Substitutions in a minibinder against a Paenibacillus PadR domain

The target is the transcription regulator PadR N-terminal domain-containing protein from Paenibacillus.

Target sequence: MSQHRNHRHKRGDRVGRIQLAILQLLRIEQMHGYQIIKQLEERAEGLYSPSAGTVYPALQELHDKGLIDIDEQKDKKVYFLNENGIKYVQDLGLESDQFWSEWRHRLAWKQSEEFKMLRDELDKWEQELHHAKKQLIRNPARTEELMAILADARKQVSLWTQMDKDTENKV

Starting binder: MKIDFEKLTPEQKELLLMDLGPKDWIGPDGPSPPTPEDIEAVKKKLEENPELQQEYYEKLIARQ

Structure prediction before any mutation:
């Protein structure tokens, strides 16, 4: 049985957003590292300028996952999708124009005031949960009280998420 | 034009490794920091290839 670790493949097999963007670029043609950076900047249309410090580890991870290979042409490394990488991108079924439109949309969202407000609120939640868990160490009898609060919040978010499919009640 | 490695930022060094470093820049067991040998290999490659050094000087340094 090849599945001896729980959900390892679900998390370890998924690639991050910048890794997906790199795969989409390499789907079209092989590239040097500099070209990958410039193409990501161009596709971001001014919303993002990835550094070598971001792209280099992403390339290392894609190579470790067996999705890209490296060749050498005129003393420069050229990155390209291998057979596994081609199959991976094909299995995702992502259309190029739709991917890049969503890529830019996500970049714009991360720079929005709405995202900042959400991030700030989530940070406050993390702090409160940290303090609550510490109180449970000293008073475990209160565990059911905290669980009830969290379960109710989870249910409310789930309902909110279902309403988003209608797009009429997002406020 | 010559690239002065002592004046390069970490990001510029990483770009050189991405493009010019050893073909198997990732060890067989995953990502690792570049070794001094990797850096020396890049330096040697640039010293032996003036056109390549000029290209990366323009990409990394002159565009400042």
């Amino acid at each position: 049985m090849s599945q001896h670790r729980n959900h390892r493949h679900k998390r370890g097999d998924r690639v991050g957003r910048i890794q997906l963007a790199i795969l989409q670029l390499l789907r079209i043609e092989q590239m040097h590292g500099y070209q990958i950076i410039k193409q990501l900047e161009e596709r971001a249309e001014g919303l993002y300028s990835p550094s070598a410090g971001t792209v280099y580890p992403a390339l290392q991870e894609l190579h470790d996952k067996g999705l890209i290979d490296i060749d050498e042409q005129k003393d420069k490394k050229v990155y390209f999708l291998n057979e596994n990488g081609i199959k991976y991108v094909q299995d995702l079924g992502l259309e190029s124009d739709q991917f890049w439109s969503e890529w830019r949309h996500r970049l714009a969202w991360k720079q929005s005031e709405e995202f900042k407000m959400l991030r700030d609120e989530l940070d406050k939640w993390e702090q409160e949960l940290h303090h609550a868990k510490k109180q449970l160490i000293r008073n475990p009898a209160r565990t059911e009280e905290l669980m009830a609060i969290l379960a109710d919040a989870r249910k409310q978010v789930s309902l909110w998420t279902q309403m988003d499919k209608d797009t009429e009640n997002k406020v | 034009m010559k690239i002065d490695f002592e004046k390069l930022t970490p990001e510029q060094k990483e770009l050189l490794l991405m493009d010019l470093g050893p073909k198997d820049w990732i060890g067989p067991d995953g990502p690792s920091p570049p070794t001094p040998e990797d850096i020396e290999a890049v330096k040697k490659k640039l010293e032996e290839n003036p056109e390549l050094q000029q290209e990366y000087y323009e990409k990394l340094i002159a565009r400042q």

None of these binders has been made or assayed; all structures and effects on binding are computed.

Round 1. If p.Pro22Val + p.Leu52Val is made, the binder is predicted to bind far worse. In the starting design, the backbone of loop residue Pro22 hydrogen-bonds to target Lys77, and Leu52 in helix 3 rests against target Lys76. Valine could loosen the loop or fall short of Lys76, but the variant has no reliable placement to inspect.

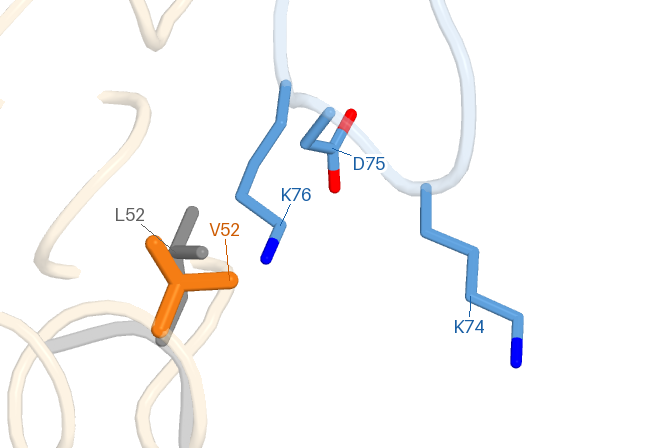
The p.Leu52Val site, laid onto the earlier pose near target Lys74, Asp75 and Lys76, with the old side chain gray, the new one orange and the target's residues blue. Here and below, any dashes link polar atoms that lie close in one sampled model; the text goes by what most predictions agree on, which may be fewer bonds.

Round 2. For p.Leu15Ile, predicted binding deteriorates relative to the incumbent, still the starting design. Leu15 in helix 1 lies against target Tyr34. Isoleucine is just as hydrophobic but branches nearer the backbone, so shape probably matters here, although its own position is uncertain.

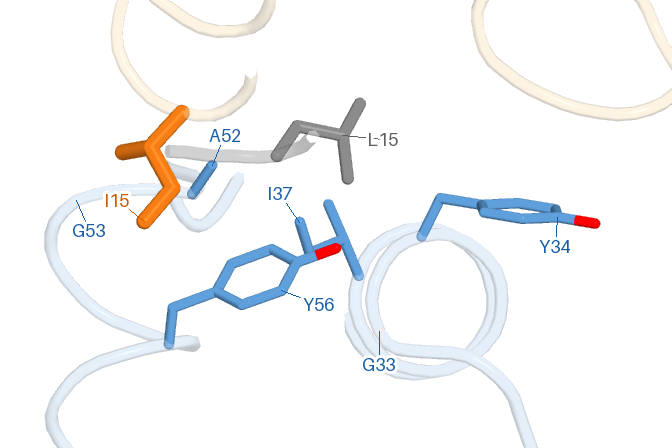
The p.Leu15Ile site with target Tyr34, Ile37 and Ala52.

Round 3. Built from the incumbent, p.Leu20Lys + p.Lys59Glu is by prediction much the weaker binder. Leu20 in helix 1 touches target Lys76, while Lys59 in helix 3 lies along target Tyr34, close to that same positive charge. Glutamate might relieve one repulsion while the new lysine introduces another, but no dependable complex emerges.

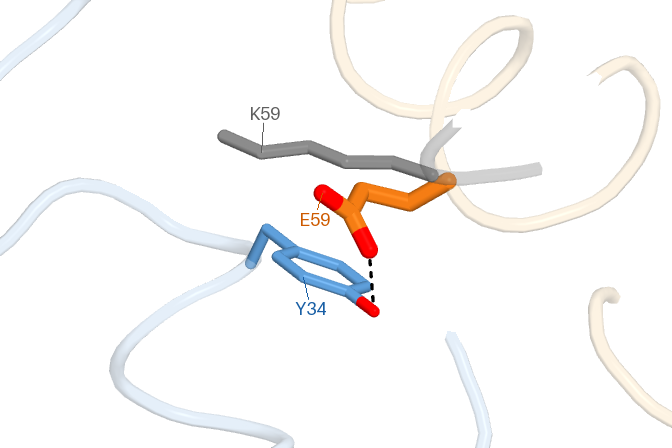
The p.Lys59Glu site with target Tyr34.

Round 4. Carrying p.Met18Trp + p.Asp19Gln, the binder is expected to bind far less readily. In helix 1, Met18 nestles among target Gly33, Ile37, Ala52, Val55, Tyr56 and Leu59, and Asp19 hydrogen-bonds to the backbone of target Gly33 and Tyr34. Tryptophan may overfill the pocket, and glutamine is longer and uncharged. The docking becomes uncertain, and either could be responsible.

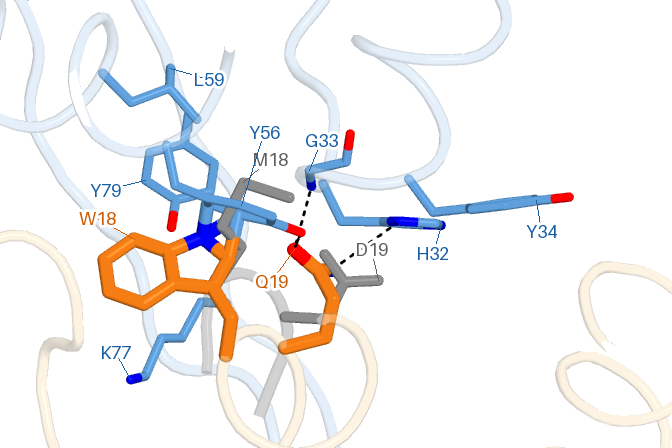
The p.Met18Trp + p.Asp19Gln sites with target Gly33, Tyr34, Tyr56 and Leu59.

Round 5. With p.Asn49Tyr + p.Tyr56His, the binder may well bind much less avidly, according to the prediction. Loop residue Asn49 only grazes target Asp75, whereas the binder's Tyr56 in helix 3 leans on target Lys76. Histidine would offer that lysine a smaller, more polar ring, but without a trustworthy pose I cannot exclude the added bulk at 49.

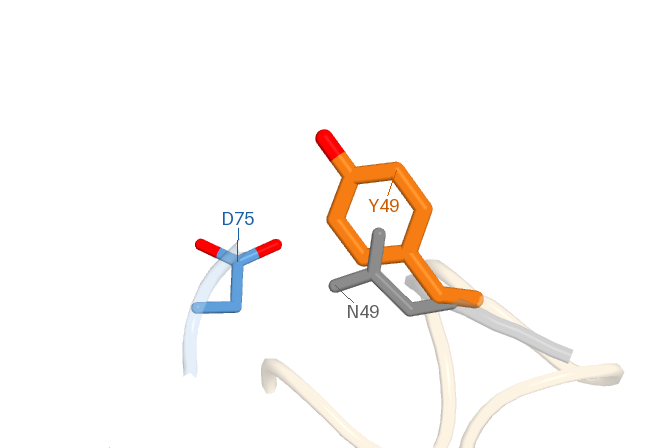
The p.Asn49Tyr site, laid onto the earlier pose near target Asp75.

Round 6. If p.Asp19Ser is made, modelled binding is far worse. Asp19 meets the backbone of target Gly33 and Tyr34 at the start of a helix, where free amide groups and the helix dipole suit a carboxylate. Serine is shorter and neutral, and its failure to settle convincingly suggests that this aspartate is an anchor.

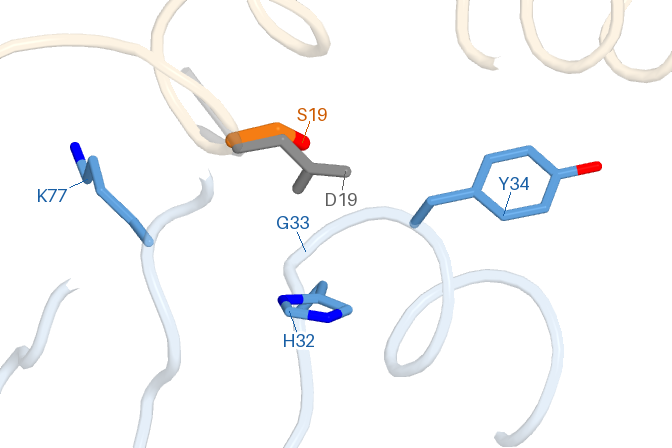
The p.Asp19Ser site, laid onto the earlier pose near target His32, Gly33, Tyr34 and Lys77.

Round 7. For p.Leu17Met, predicted binding improves, and the variant becomes the incumbent. This helix 1 position keeps its backbone hydrogen bond to target Lys77. Elsewhere, binder Arg63 comes against target Tyr34, and Met18 loses touch with target Ala52. Flexible methionine may let the binder seat differently, though its own contacts do not explain the gain.

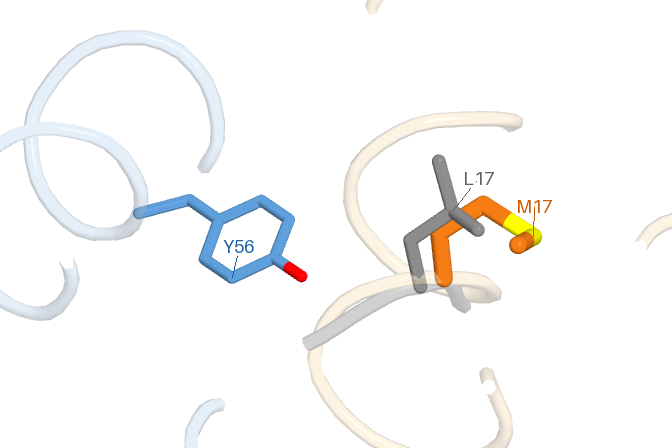
The p.Leu17Met site with target Tyr56.

Round 8. Built from the new incumbent, p.Met18Ile + p.Arg63Lys is computed to be much the weaker binder. Met18 fills the hydrophobic pocket. Arg63 in helix 3 lies on target Tyr34, forms a salt bridge with target Glu41 and hydrogen-bonds to the backbone of target Pro50. Lysine keeps the charge but lacks the flat, branched group that probably allows all this at once. No firm pose remains to separate the substitutions.

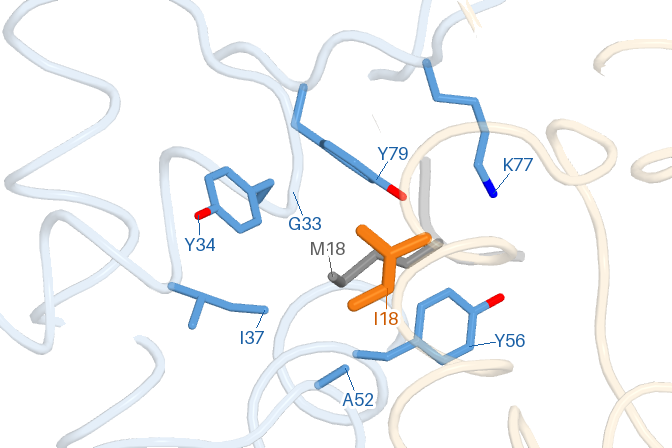
The p.Met18Ile site with target Gly33, Ile37, Tyr56 and Tyr79.

Round 9. Carrying p.Met18Ile alone, the binder is expected to bind less readily. Isoleucine retains target Gly33, Val55, Tyr56 and Leu59, and the backbone hydrogen bond to Tyr79, but no longer packs against Ile37 or Tyr79, presumably because it is shorter. Binder Lys23 picks up target Lys77. The setback is milder than in round 8, suggesting that p.Arg63Lys carried its own cost there.

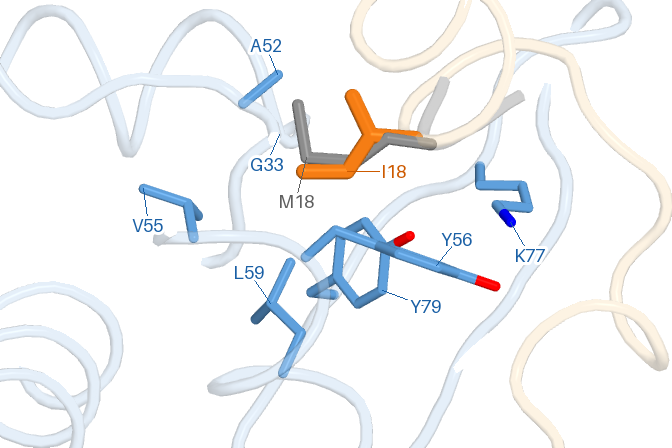
The p.Met18Ile site with target Gly33, Val55, Tyr56, Leu59 and Tyr79.

Round 10. With p.Asp19Asn + p.Ile26Val, predicted binding is far less avid. Loop residue Ile26 merely brushes target Gln60, so I suspect the anchor at 19, where asparagine keeps the shape but removes the charge facing the target helix. That remains an inference, since the substitutions come together and the complex is poorly defined.

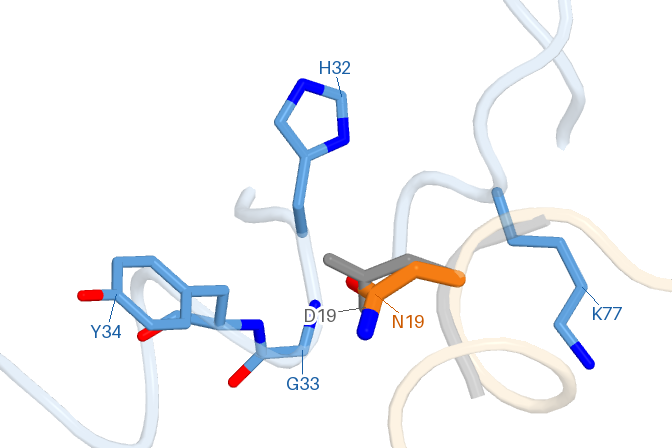
The p.Asp19Asn site, laid onto the earlier pose near target Gly33, Tyr34 and Lys77.

Round 11. If p.Lys23Asn + p.Lys59Arg is made, the binder is predicted to bind far worse. Loop residue Lys23 runs along target Ile70 and Asp71, and asparagine gives up both its reach and its complementary charge. Arginine at 59 would put a bulkier cation beside target Tyr34 and Lys76. Neither explanation can be checked, as the variant is not reliably placed.

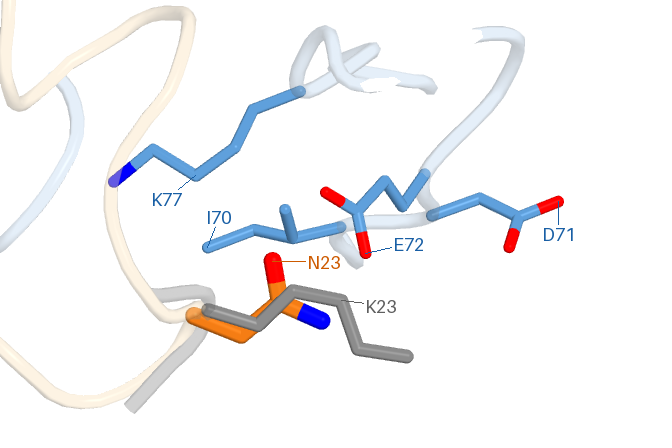
The p.Lys23Asn site, laid onto the earlier pose near target Ile70, Asp71, Glu72 and Lys77.

Round 12. For p.Pro10Leu, predicted binding persists essentially unchanged. Neither residue makes lasting contact with the target from this early position in helix 1, so the added hydrophobic surface apparently has nothing to meet. The incumbent keeps proline.

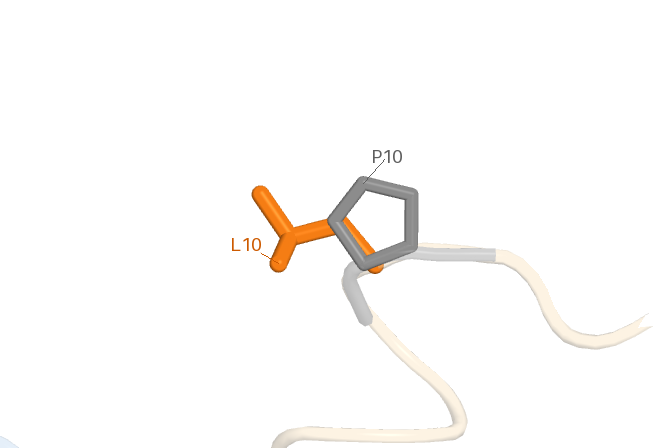
The p.Pro10Leu site, with no target residue near enough to draw.

Round 13. Built from the incumbent, p.Glu14Phe is the stronger binder by prediction and is carried forward. Glu14 in helix 1 hydrogen-bonds to the backbone of target Gly53; phenylalanine instead spreads across target Ala52, Gly53 and Tyr56. Small residues beside an aromatic one make a plausible shelf for a ring, and covering it seems worth more than the hydrogen bond. Binder Lys59 also ceases to crowd the like charge of target Lys76.

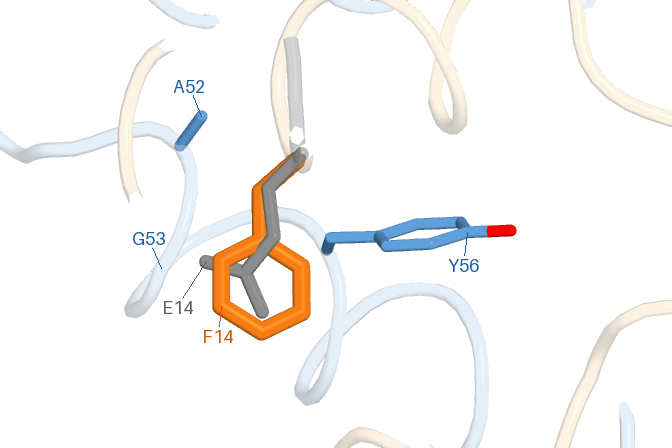
The p.Glu14Phe site with target Ala52, Gly53 and Tyr56.

Round 14. Carrying p.Met18Ile + p.Asp24Glu, the binder is expected to bind more readily, and both substitutions enter the incumbent. Isoleucine again gives up packing against target Ile37 and Tyr79, while loop position 24 has no persistent target contact with either acid. Binder Trp25 gains target Gln60, and Leu20 loses target Lys76. These contacts do not explain the reversal from round 9. Phe14 may change what fits at 18, or Glu24 may influence the loop.

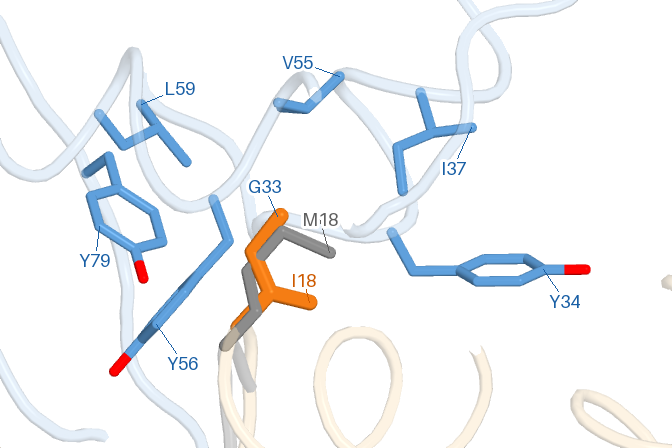
The p.Met18Ile site with target Gly33, Ile37, Val55, Tyr56, Leu59 and Tyr79.

Round 15. With p.Leu15Ile on this incumbent, modelled binding is much less avid. Leu15 spans target Tyr34 and Ala52, but isoleucine holds only Tyr34. Its neighbors shift too: Glu11 loses its hydrogen bond to the target Gly53 backbone, Met17 leaves target Tyr56, and Ile18 trades target Val55 for Ala52 and Tyr79. Together with round 2, this suggests that early branching here disturbs the seating of helix 1.

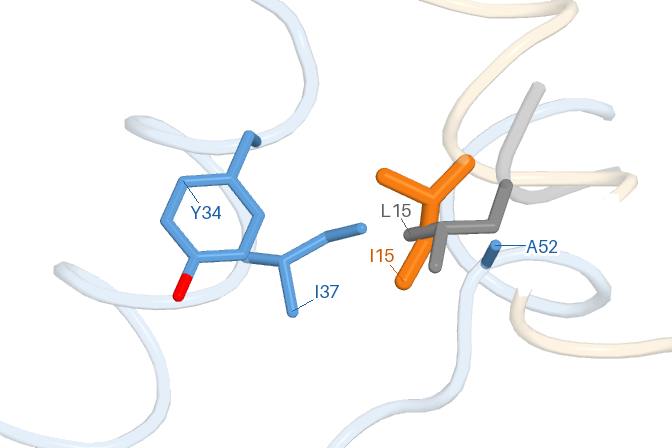
The p.Leu15Ile site with target Tyr34, Ile37 and Ala52.

Round 16. If p.Ala62Leu is made, the binder is predicted to bind far worse. Ala62 in helix 3 just skims target Tyr34, and leucine finds no stable contact. Next door, Arg63 loses its salt bridge to target Glu41 and its hydrogen bond to the Pro50 backbone. Moving away from target Lys38, and Leu20 regaining target Lys76, evidently do not compensate. The extra bulk probably displaces the end of the helix.

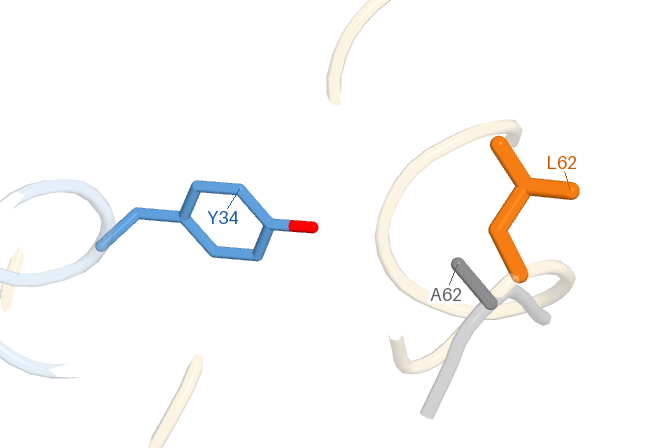
The p.Ala62Leu site with target Tyr34.

Round 17. For p.Phe14Tyr + p.Asp19Asn, predicted binding deteriorates sharply, and the incumbent stands. Tyrosine adds a hydroxyl to the ring covering target Ala52, Gly53 and Tyr56, while asparagine neutralizes the anchor at target Gly33 and Tyr34. The docking is uncertain, as with every replacement of Asp19, so this says little about tyrosine itself.

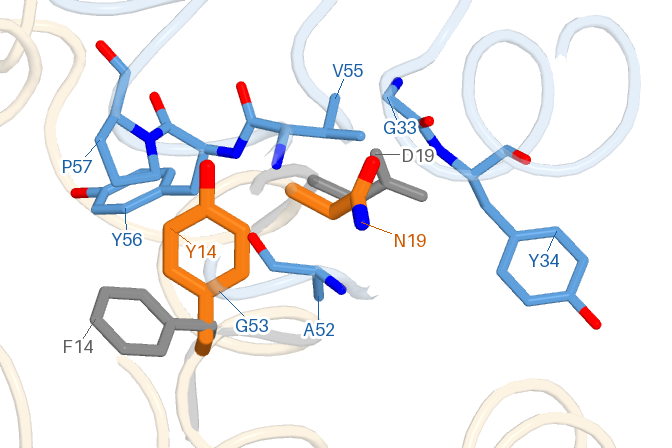
The p.Phe14Tyr + p.Asp19Asn sites, laid onto the earlier pose near target Gly33, Tyr34, Ala52, Gly53 and Tyr56.

The best design is the round 14 variant, p.Glu14Phe + p.Leu17Met + p.Met18Ile + p.Asp24Glu. It has a confidently modelled interface and is predicted to bind far better than the start.

Final binder: MKIDFEKLTPEQKFLLMIDLGPKEWIGPDGPSPPTPEDIEAVKKKLEENPELQQEYYEKLIARQ

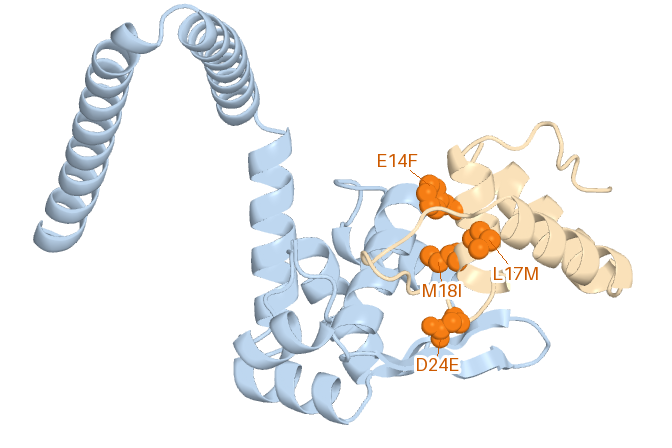
The final complex, with the target pale blue, the binder pale orange and the side chains that differ from the start as orange spheres.

The predictions favor a binder whose first helix carries the core of the interface: phenylalanine at 14 over target Ala52, Gly53 and Tyr56, leucine at 15 against Tyr34 and Ala52, methionine at 17 beside Tyr56, and aspartate at 19 facing the backbone of Gly33 and Tyr34. Position 18 suits a medium-sized hydrophobic side chain, with isoleucine favored only in the company of Phe14 and Glu24.

Around this core, the favored design keeps Trp25 against target Leu59, Gln60, Ile70 and Tyr79, Lys45 paired with target Glu72, and Leu52, Glu55 and Tyr56 around target Lys76, although none was varied alone. Helix 3 does best with a small residue at 62 and arginine at 63, reaching target Tyr34, Glu41 and Pro50. The predictions argue against replacing Asp19, putting isoleucine at 15 or adding bulk at 62.